Swapping residues in a minibinder against a Nocardioides ClpX-type ZB domain-containing protein

Target, the ClpX-type ZB domain-containing protein from Nocardioides: MDLDPSLKFCSFCGDEGRADPPLFGGLGAFICGTCVADFGAALSGDRELRSPPWERMSDPELLGHLWSIQQSAFQAEEFLVEWVDLARSRKLSWTSIGQALGIPRREAQERFSTGAR

Starting binder: DEHERRLNLAIIENGDKNVALGERFAELLRKGKAKSEREARRIRKNALEEFGQAARIYKSISQTSGDPEVAQLAKEKLQIAEKGLSEVNALN

In silico complex, binder last:
Amino acid sequence: MDLDPSLKFCSFCGDEGRADPPLFGGLGAFICGTCVADFGAALSGDRELRSPPWERMSDPELLGHLWSIQQSAFQAEEFLVEWVDLARSRKLSWTSIGQALGIPRREAQERFSTGAR
Amino acid sequence: DEHERRLNLAIIENGDKNVALGERFAELLRKGKAKSEREARRIRKNALEEFGQAARIYKSISQTSGDPEVAQLAKEKLQIAEKGLSEVNALN
Repeated sequence: MDLDPSLKFCSFCGDEGRADPPLFGGLGAFICGTCVADFGAALSGDRELRSPPWERMSDPELLGHLWSIQQSAFQAEEFLVEWVDLARSRKLSWTSIGQALGIPRREAQERFSTGAR
Repeated sequence: DEHERRLNLAIIENGDKNVALGERFAELLRKGKAKSEREARRIRKNALEEFGQAARIYKSISQTSGDPEVAQLAKEKLQIAEKGLSEVNALN
């Protein structure tokens, strides 16, 4: 019944987040428990490192992965927008935000403004 | 051919994921789950972006597929995405 207001996806496998267990977040990325366990097993030597999967990936699978990669990029952009909104709520200027991002003030304001000053 | 058909069906499936996301964002708006006006505007924007992307995908396949069944499927799904856009725009 309950819908999550903030839809998130694992940045490593593309699986959709759930309330239990949740995704684990970082700066612009999320990881699910399955991916954590898989990487842990690989690091401990319990699993052999696999060859890159794209070498044997079918063209349809590749196109589906492009979609998933794009969703990860959208997630990262949403994080940046939220953090810029936080900066604005603390009265940091568009000039300071632009300098932090290495872009001109005008570009920062155009990219991140939601219409209100 | 069969390769083209498989590619186009995979692309349509990508659009289906966009429709599903758009529907979830729209439901959040209908149930008043946004915690602020800013969050409501963000959810609305996300819903429109998802349905819009689905519509672009379906329209492209409907116009370019050499397989009549695939083209027709894309046309039908385009109507679903366009309905989603219309419904979100009406939620104000």

None of these binders has been made or assayed, so every structure and binding effect here is a prediction.

Candidate 1. The swap is Leu7Tyr in the binder's first helix, where the leucine rests against target Asp59, Pro60 and Leu63. Carrying it, the binder is predicted to form a weaker interaction than the incumbent, which for now is the starting design. The model finds no reliable placement for the tyrosine variant. Perhaps the large ring does not fit where leucine does.

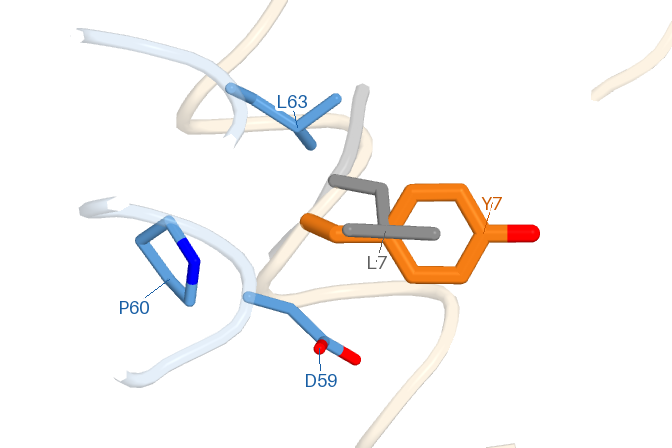
Binder Leu7Tyr beside target Asp59, Pro60 and Leu63, with the old side chain gray, the new one orange and target residues blue. In every panel, a dashed line is a polar contact in that particular model; the discussion ignores those that don't recur across predictions.

Candidate 2. Binder Arg41, in the second helix, only grazes target Thr114. After Arg41Tyr, predicted binding remains comparable. The tyrosine does settle against Thr114, but this contact apparently adds little, and Arg41 stays.

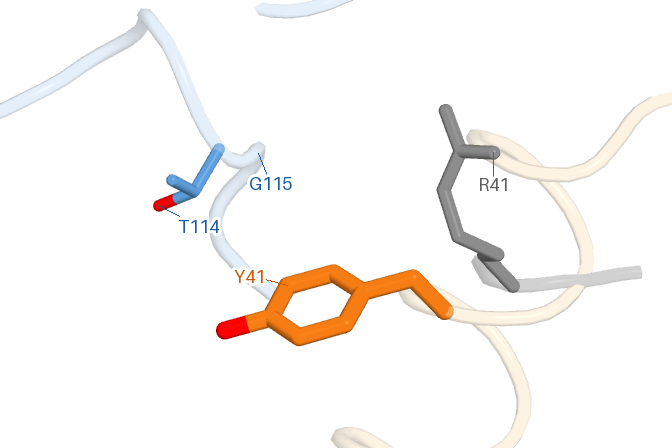
Binder Arg41Tyr with target Thr114 and Gly115.

Candidate 3. Arg6Met and Leu21Ile come together in the first helix. Binder Arg6 brushes target Pro60, while Leu21 lies against target Phe9 and Trp67. If both swaps are made, binding is likely to be comparable. Met6 packs against Pro60, and Ile21 keeps Trp67 but leaves Phe9. A gain may be offsetting a loss, though the pair cannot show that. Neither swap is kept.

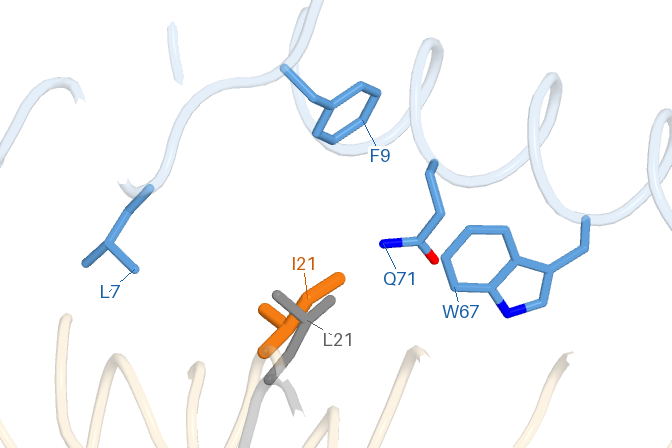
Binder Leu21Ile with target Leu7, Phe9, Trp67 and Gln71.

Candidate 4. Binder Glu49, in the second helix, has no lasting contact with the target. What is modeled here is Glu49Arg, and it appears to enhance binding. The arginine lies against target Phe74, and binder Gln53 gains a hydrogen bond to target Gln70, although binder Leu7 slips off target Leu63. Arginine's long chain and flat, positive tip suit an aromatic ring, which plausibly explains the gain. This becomes the incumbent.

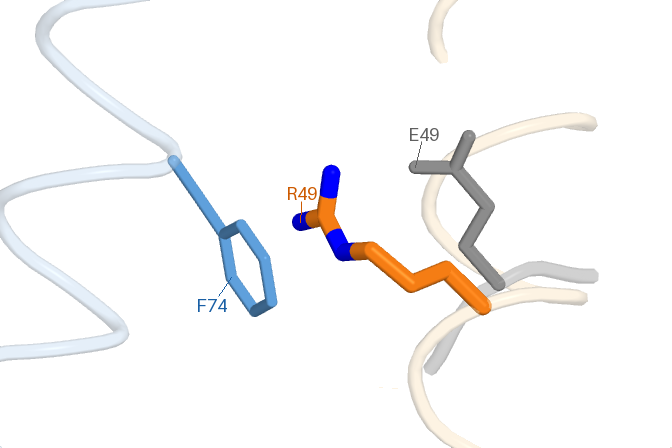
Binder Glu49Arg with target Phe74.

Candidate 5. Lys17Glu and Arg49Phe replace the binder residues resting on target Trp67 and Phe74, respectively. This variant is predicted to engage the target less strongly than the incumbent. Both new side chains still touch those rings, but the pose shifts. Binder Ala10 leaves target Pro60, binder Leu21 leaves Trp67, and binder Asn14 loses its hydrogen bond to the target's Leu63 backbone. New contacts form, but binder Glu39 also ends up near the like-charged target Asp4. Removing positive charges beside aromatic rings may be the cost, though neither swap can be singled out.

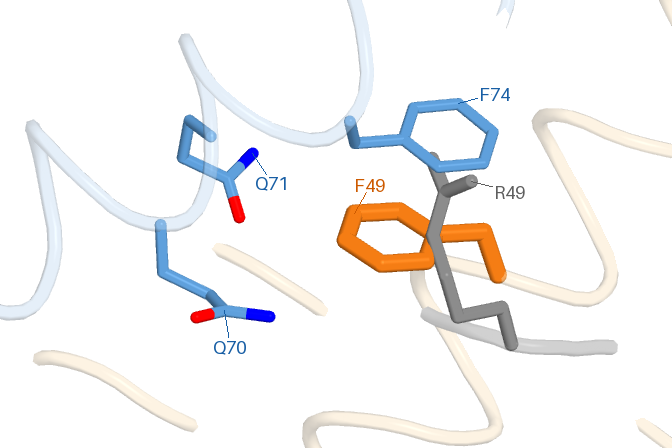
Binder Arg49Phe with target Gln70, Gln71 and Phe74.

Candidate 6. Leu21Ile is now tried alone, again replacing the binder leucine that sits on target Phe9 and Trp67. With this swap, the binder forms a modeled interaction weaker than the incumbent's. Isoleucine touches both rings and target Leu7 too, while binder Arg42 loses a salt bridge to target Asp85. Branching nearer the backbone might alter how the helices sit. The neutral result in candidate 3 came with Arg6Met and without Arg49, so the two are not directly comparable.

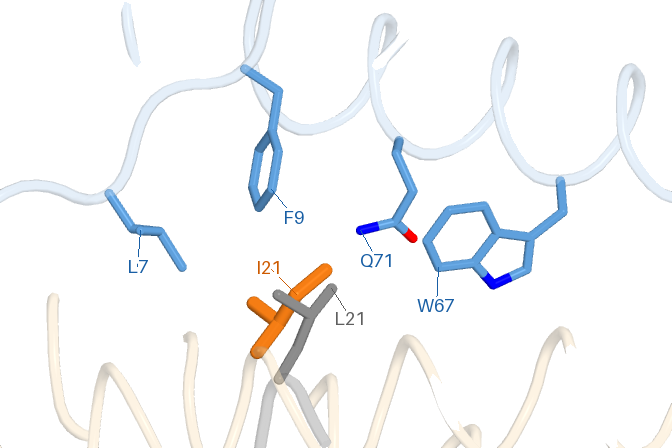
Binder Leu21Ile with target Leu7, Phe9, Trp67 and Gln71.

Candidate 7. Arg49Leu changes the binder residue covering target Phe74. Predicted binding deteriorates, and the variant has no dependable docked position. Leucine is shorter and uncharged, so the likely lesson is that hydrophobicity alone cannot replace arginine at this ring.

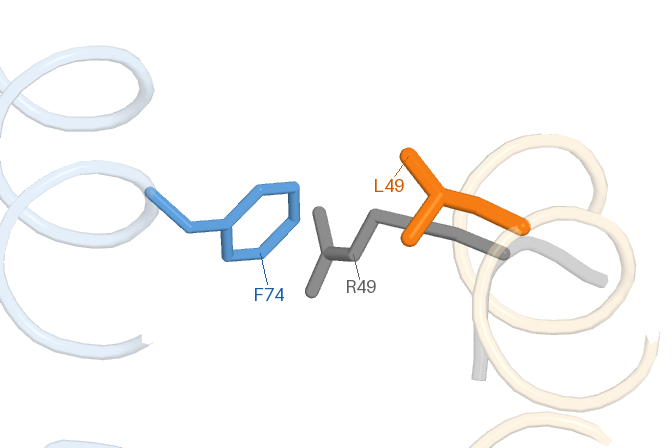
Binder Arg49Leu with target Phe74.

Candidate 8. Binder Asn18, in the first helix, both hydrogen bonds to target Trp67 and presses against it. If Asn18Ser is made, binding is likely to be better. Serine keeps the hydrogen bond without the packing, and binder Leu7 regains target Leu63. A smaller polar group may let the helix seat more comfortably around the tryptophan. The incumbent now carries Ser18 and Arg49.

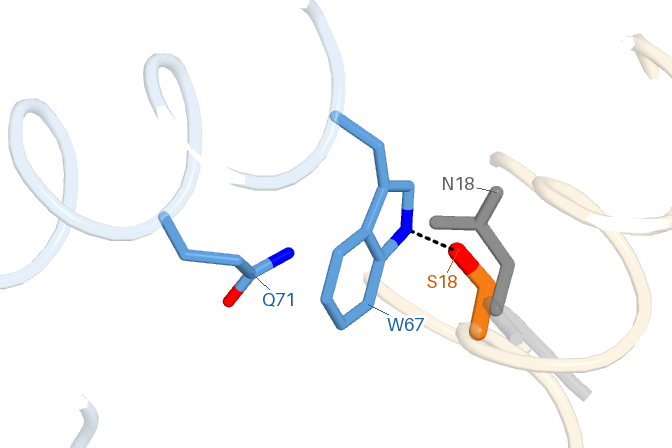
Binder Asn18Ser with target Trp67 and Gln71.

Candidate 9. Arg24Lys and Phe25Tyr alter neighbors in the binder's first helix, both touching target Leu7. Arg24 also hydrogen bonds to the backbone of target Ser6 and forms a salt bridge with target Glu16. Modeled together, the swaps appear to enhance binding. Both new residues stay on Leu7, and Lys24 keeps the salt bridge and a hydrogen bond to Ser6. Binder Leu28 gains contact with target Leu3, while binder Arg38 stops packing against target Asp85. A snugger fit along the target's N-terminal stretch could be responsible, but the credit belongs to the pair. Both swaps join the incumbent.

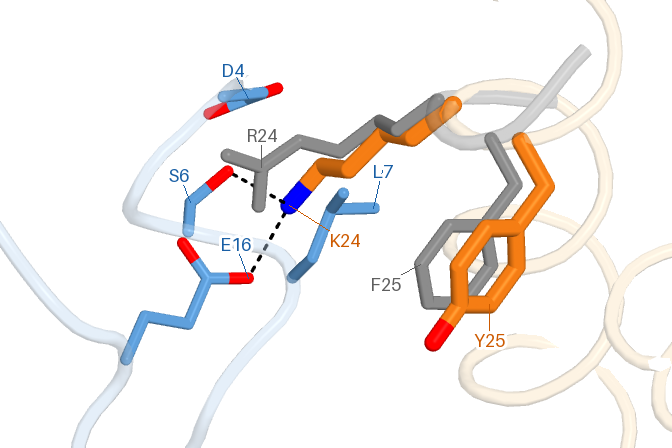
Binder Arg24Lys and Phe25Tyr with target Asp4, Ser6, Leu7 and Glu16.

Candidate 10. Arg41Asp and Arg42Ile fall in the second helix, where binder Arg41 skims target Thr114 and Arg42 forms salt bridges with target Glu82 and Asp85. The variant is expected to engage the target less strongly than the incumbent. Asp41 rests on Thr114, Ile42 and binder Glu39 meet target Met1, and binder Ile43 reaches target Leu3. However, the Arg42 salt bridges are gone and binder Leu21 leaves target Trp67. Trading positive charge for negative near an acidic patch probably hurts, though the swaps are not separated.

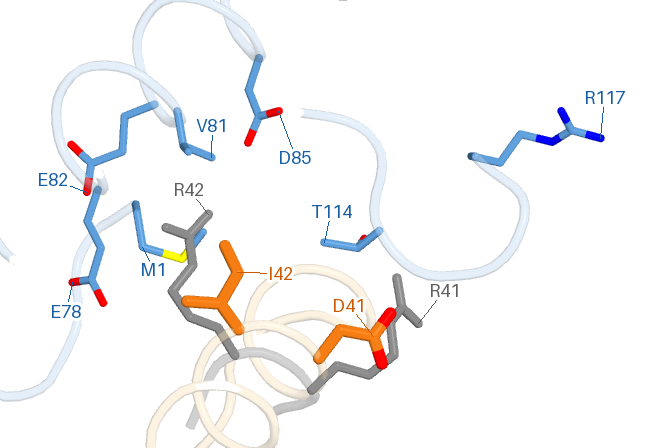
Binder Arg41Asp and Arg42Ile with target Met1, Glu82, Asp85 and Thr114.

Candidate 11. Arg42Tyr alone replaces the binder arginine paired with target Glu82 and Asp85. Carrying it, the binder forms a predicted interaction that matches the incumbent's. Tyrosine packs against target Leu3 and Glu78 and hydrogen bonds to target Lys8 and Glu78, while binder Glu39 also reaches Leu3. These contacts seem to compensate for the salt bridges, so positive charge is not the only option here. With no clear gain, Arg42 stays.

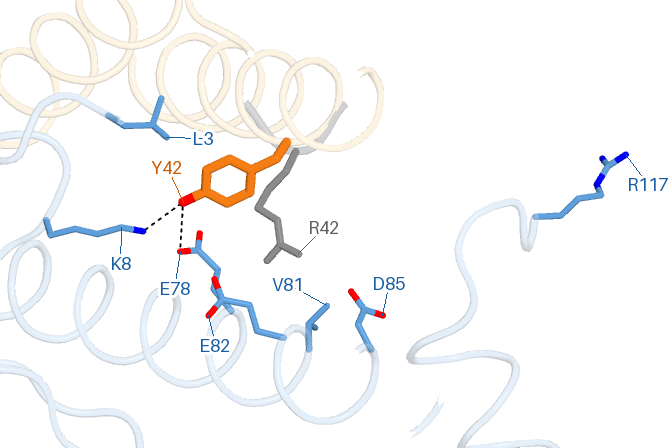
Binder Arg42Tyr with target Leu3, Lys8, Glu78, Glu82 and Asp85.

Candidate 12. Binder Lys33 sits in the loop after the first helix and makes only glancing contact with target Met1 and Leu3. After Lys33Leu, computed binding deteriorates. The leucine finds no stable partner, binder Leu21 loses target Leu7 and Trp67, and binder Lys24 loses its hydrogen bond to target Ser6. The effect looks indirect, perhaps because the loop helps position the first helix.

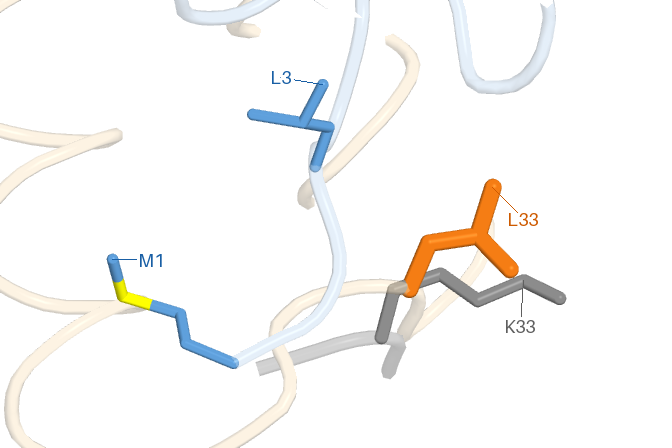
Binder Lys33Leu with target Met1 and Leu3.

Candidate 13. Binder Arg38, in the second helix, forms a salt bridge with target Asp85. If Arg38Lys is made, binding is likely to be comparable. Lysine makes the same bridge, suggesting that either positive side chain will serve. The incumbent is unchanged.

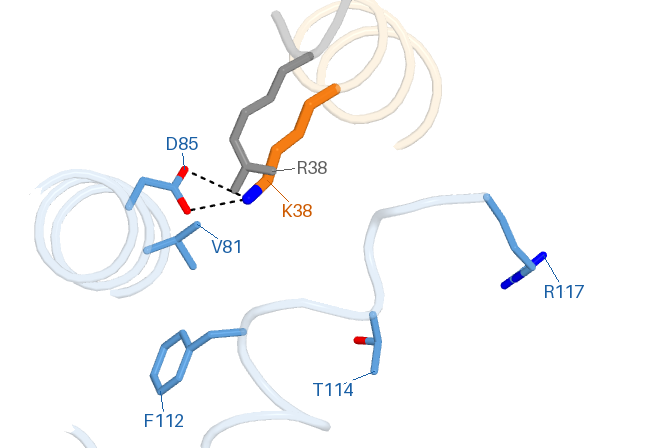
Binder Arg38Lys with target Val81, Asp85 and Phe112.

Candidate 14. Leu7Ile returns to the binder leucine lying against target Asp59, Pro60 and Leu63. In the model, this swap appears to leave binding unaffected. Isoleucine holds Asp59 and Leu63 but gives up Pro60. Taken with the tyrosine result, this suggests the site accepts a leucine-sized aliphatic group more readily than a large ring. Leu7 stays in the binder.

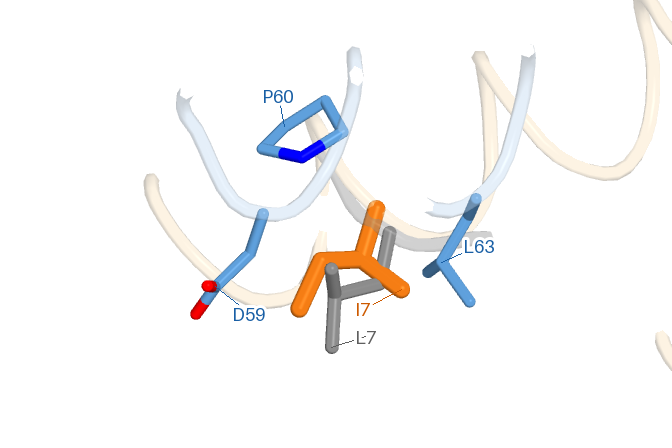
Binder Leu7Ile with target Asp59, Pro60 and Leu63.

Candidate 15. Tyr25Arg and Arg49Leu replace the binder residues on target Leu7 and Phe74, respectively. This variant is predicted to engage the target less strongly than the incumbent. Arg25 still touches Leu7, but Leu49 makes no consistent contact. Binder Asn46 moves onto Phe74 and loses its hydrogen bond to target Glu78, and binder Glu50 loses its bond to target Gln71. Arg49Leu already fared worse alone, so it may account for the decline, leaving the effect of Tyr25Arg unknown.

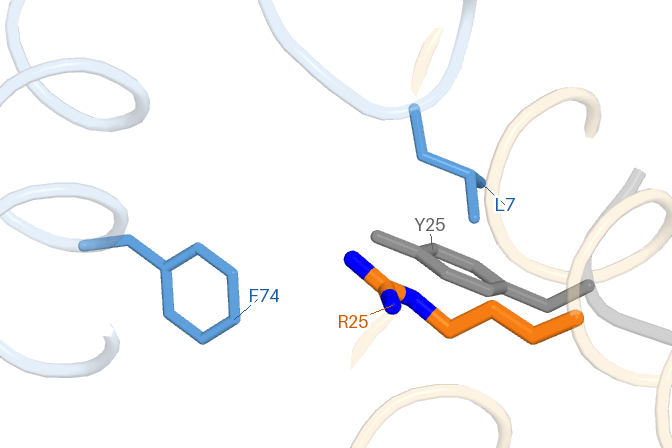
Binder Tyr25Arg with target Leu7 and Phe74.

Candidate 16. Binder Glu50, in the second helix, hydrogen bonds to target Gln71. Carrying Glu50Tyr, the binder is expected to form a weaker interaction than the incumbent. Yet tyrosine keeps that bond and adds packing against target Gln71 and Phe74, and binder Arg38 gains packing on target Asp85. The contacts do not explain the decline, so Glu50 stays despite touching less.

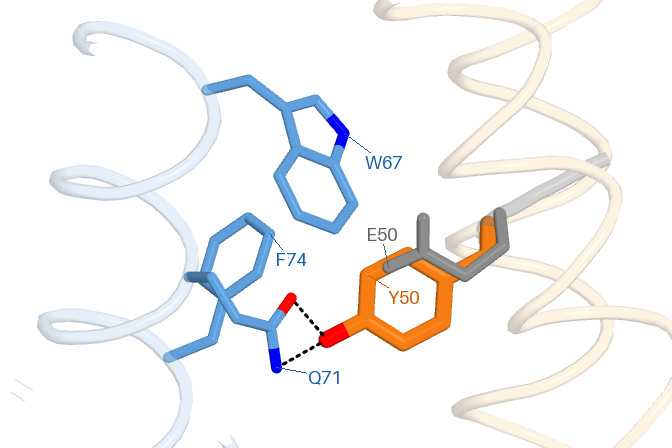
Binder Glu50Tyr with target Trp67, Gln71 and Phe74.

Candidate 17. Leu21Arg is paired with Arg42Lys. Binder Leu21 nestles among target Leu7, Phe9 and Trp67, and Arg42 bridges to target Glu82 and Asp85. After these swaps, predicted binding deteriorates sharply. Arg21 keeps the rings, forms a salt bridge with target Glu16, and hydrogen bonds to target Gln71 and the Gly14 backbone. But it leaves target Leu7, as does binder Lys24, which also loses its bond to target Ser6. Lys42 merely brushes target Glu78 and Glu82. A charge in a hydrophobic cluster and the lost bridges could each be costly, and their shares are unknown.

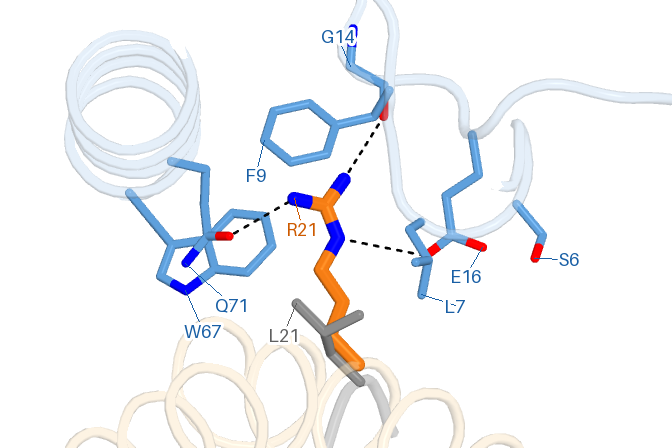
Binder Leu21Arg with target Leu7, Phe9, Glu16, Trp67 and Gln71.

Candidate 18. Binder Lys17, in the first helix, lies along target Trp67. If Lys17Phe is made, binding is likely to be far poorer. Phenylalanine still packs against Trp67, so the contacts offer no clear explanation. Lysine's flexibility or its positive charge near the ring may matter, which would also fit the Lys17Glu pairing in candidate 5.

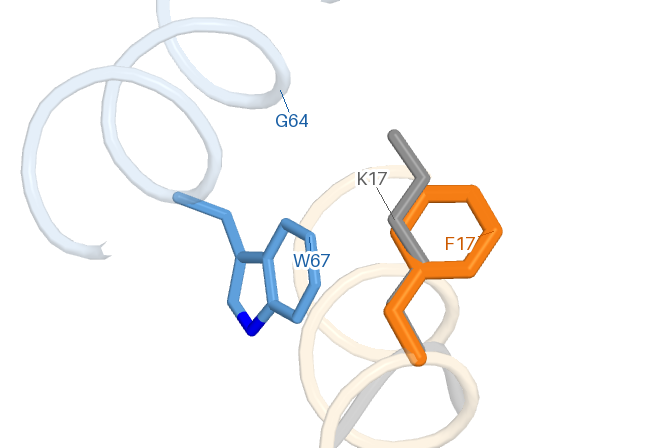
Binder Lys17Phe with target Gly64 and Trp67.

The best design overall is candidate 9, carrying Asn18Ser, Arg24Lys, Phe25Tyr and Glu49Arg. It is predicted to bind far better than the starting design, with a confidently modeled interface.

Its sequence: DEHERRLNLAIIENGDKSVALGEKYAELLRKGKAKSEREARRIRKNALREFGQAARIYKSISQTSGDPEVAQLAKEKLQIAEKGLSEVNALN

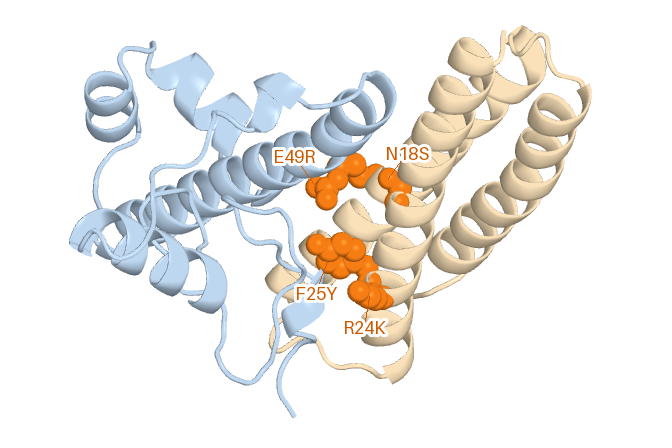
The final complex, with the target pale blue, the binder pale orange and side chains that differ from the start as orange spheres.

So what does this target want? Along the binder's first helix, the predictions favor leucine or isoleucine at 7 against target Leu63, and leucine at 21 among target Leu7, Phe9 and Trp67. Around Trp67, they favor lysine at 17 and a small hydrogen-bonding serine at 18, alongside binder Asn14. Binder Lys24 and Tyr25 are favored as a pair against target Leu7, with the lysine reaching target Glu16.

Along the second helix, they favor arginine at 49 on target Phe74 and glutamate at 50 beside target Gln71. Facing the target's acidic Glu78, Glu82 and Asp85, arginine or lysine serves at 38, and arginine or tyrosine at 42.

The predictions disfavor aromatic replacements at binder positions 7, 17 and 50, and leucine at 33 or 49. Arginine at 21 and lysine or isoleucine at 42 are suspect, though tried only in pairs. Extra contacts alone are a poor guide here, since several swaps add them while predicted binding falls.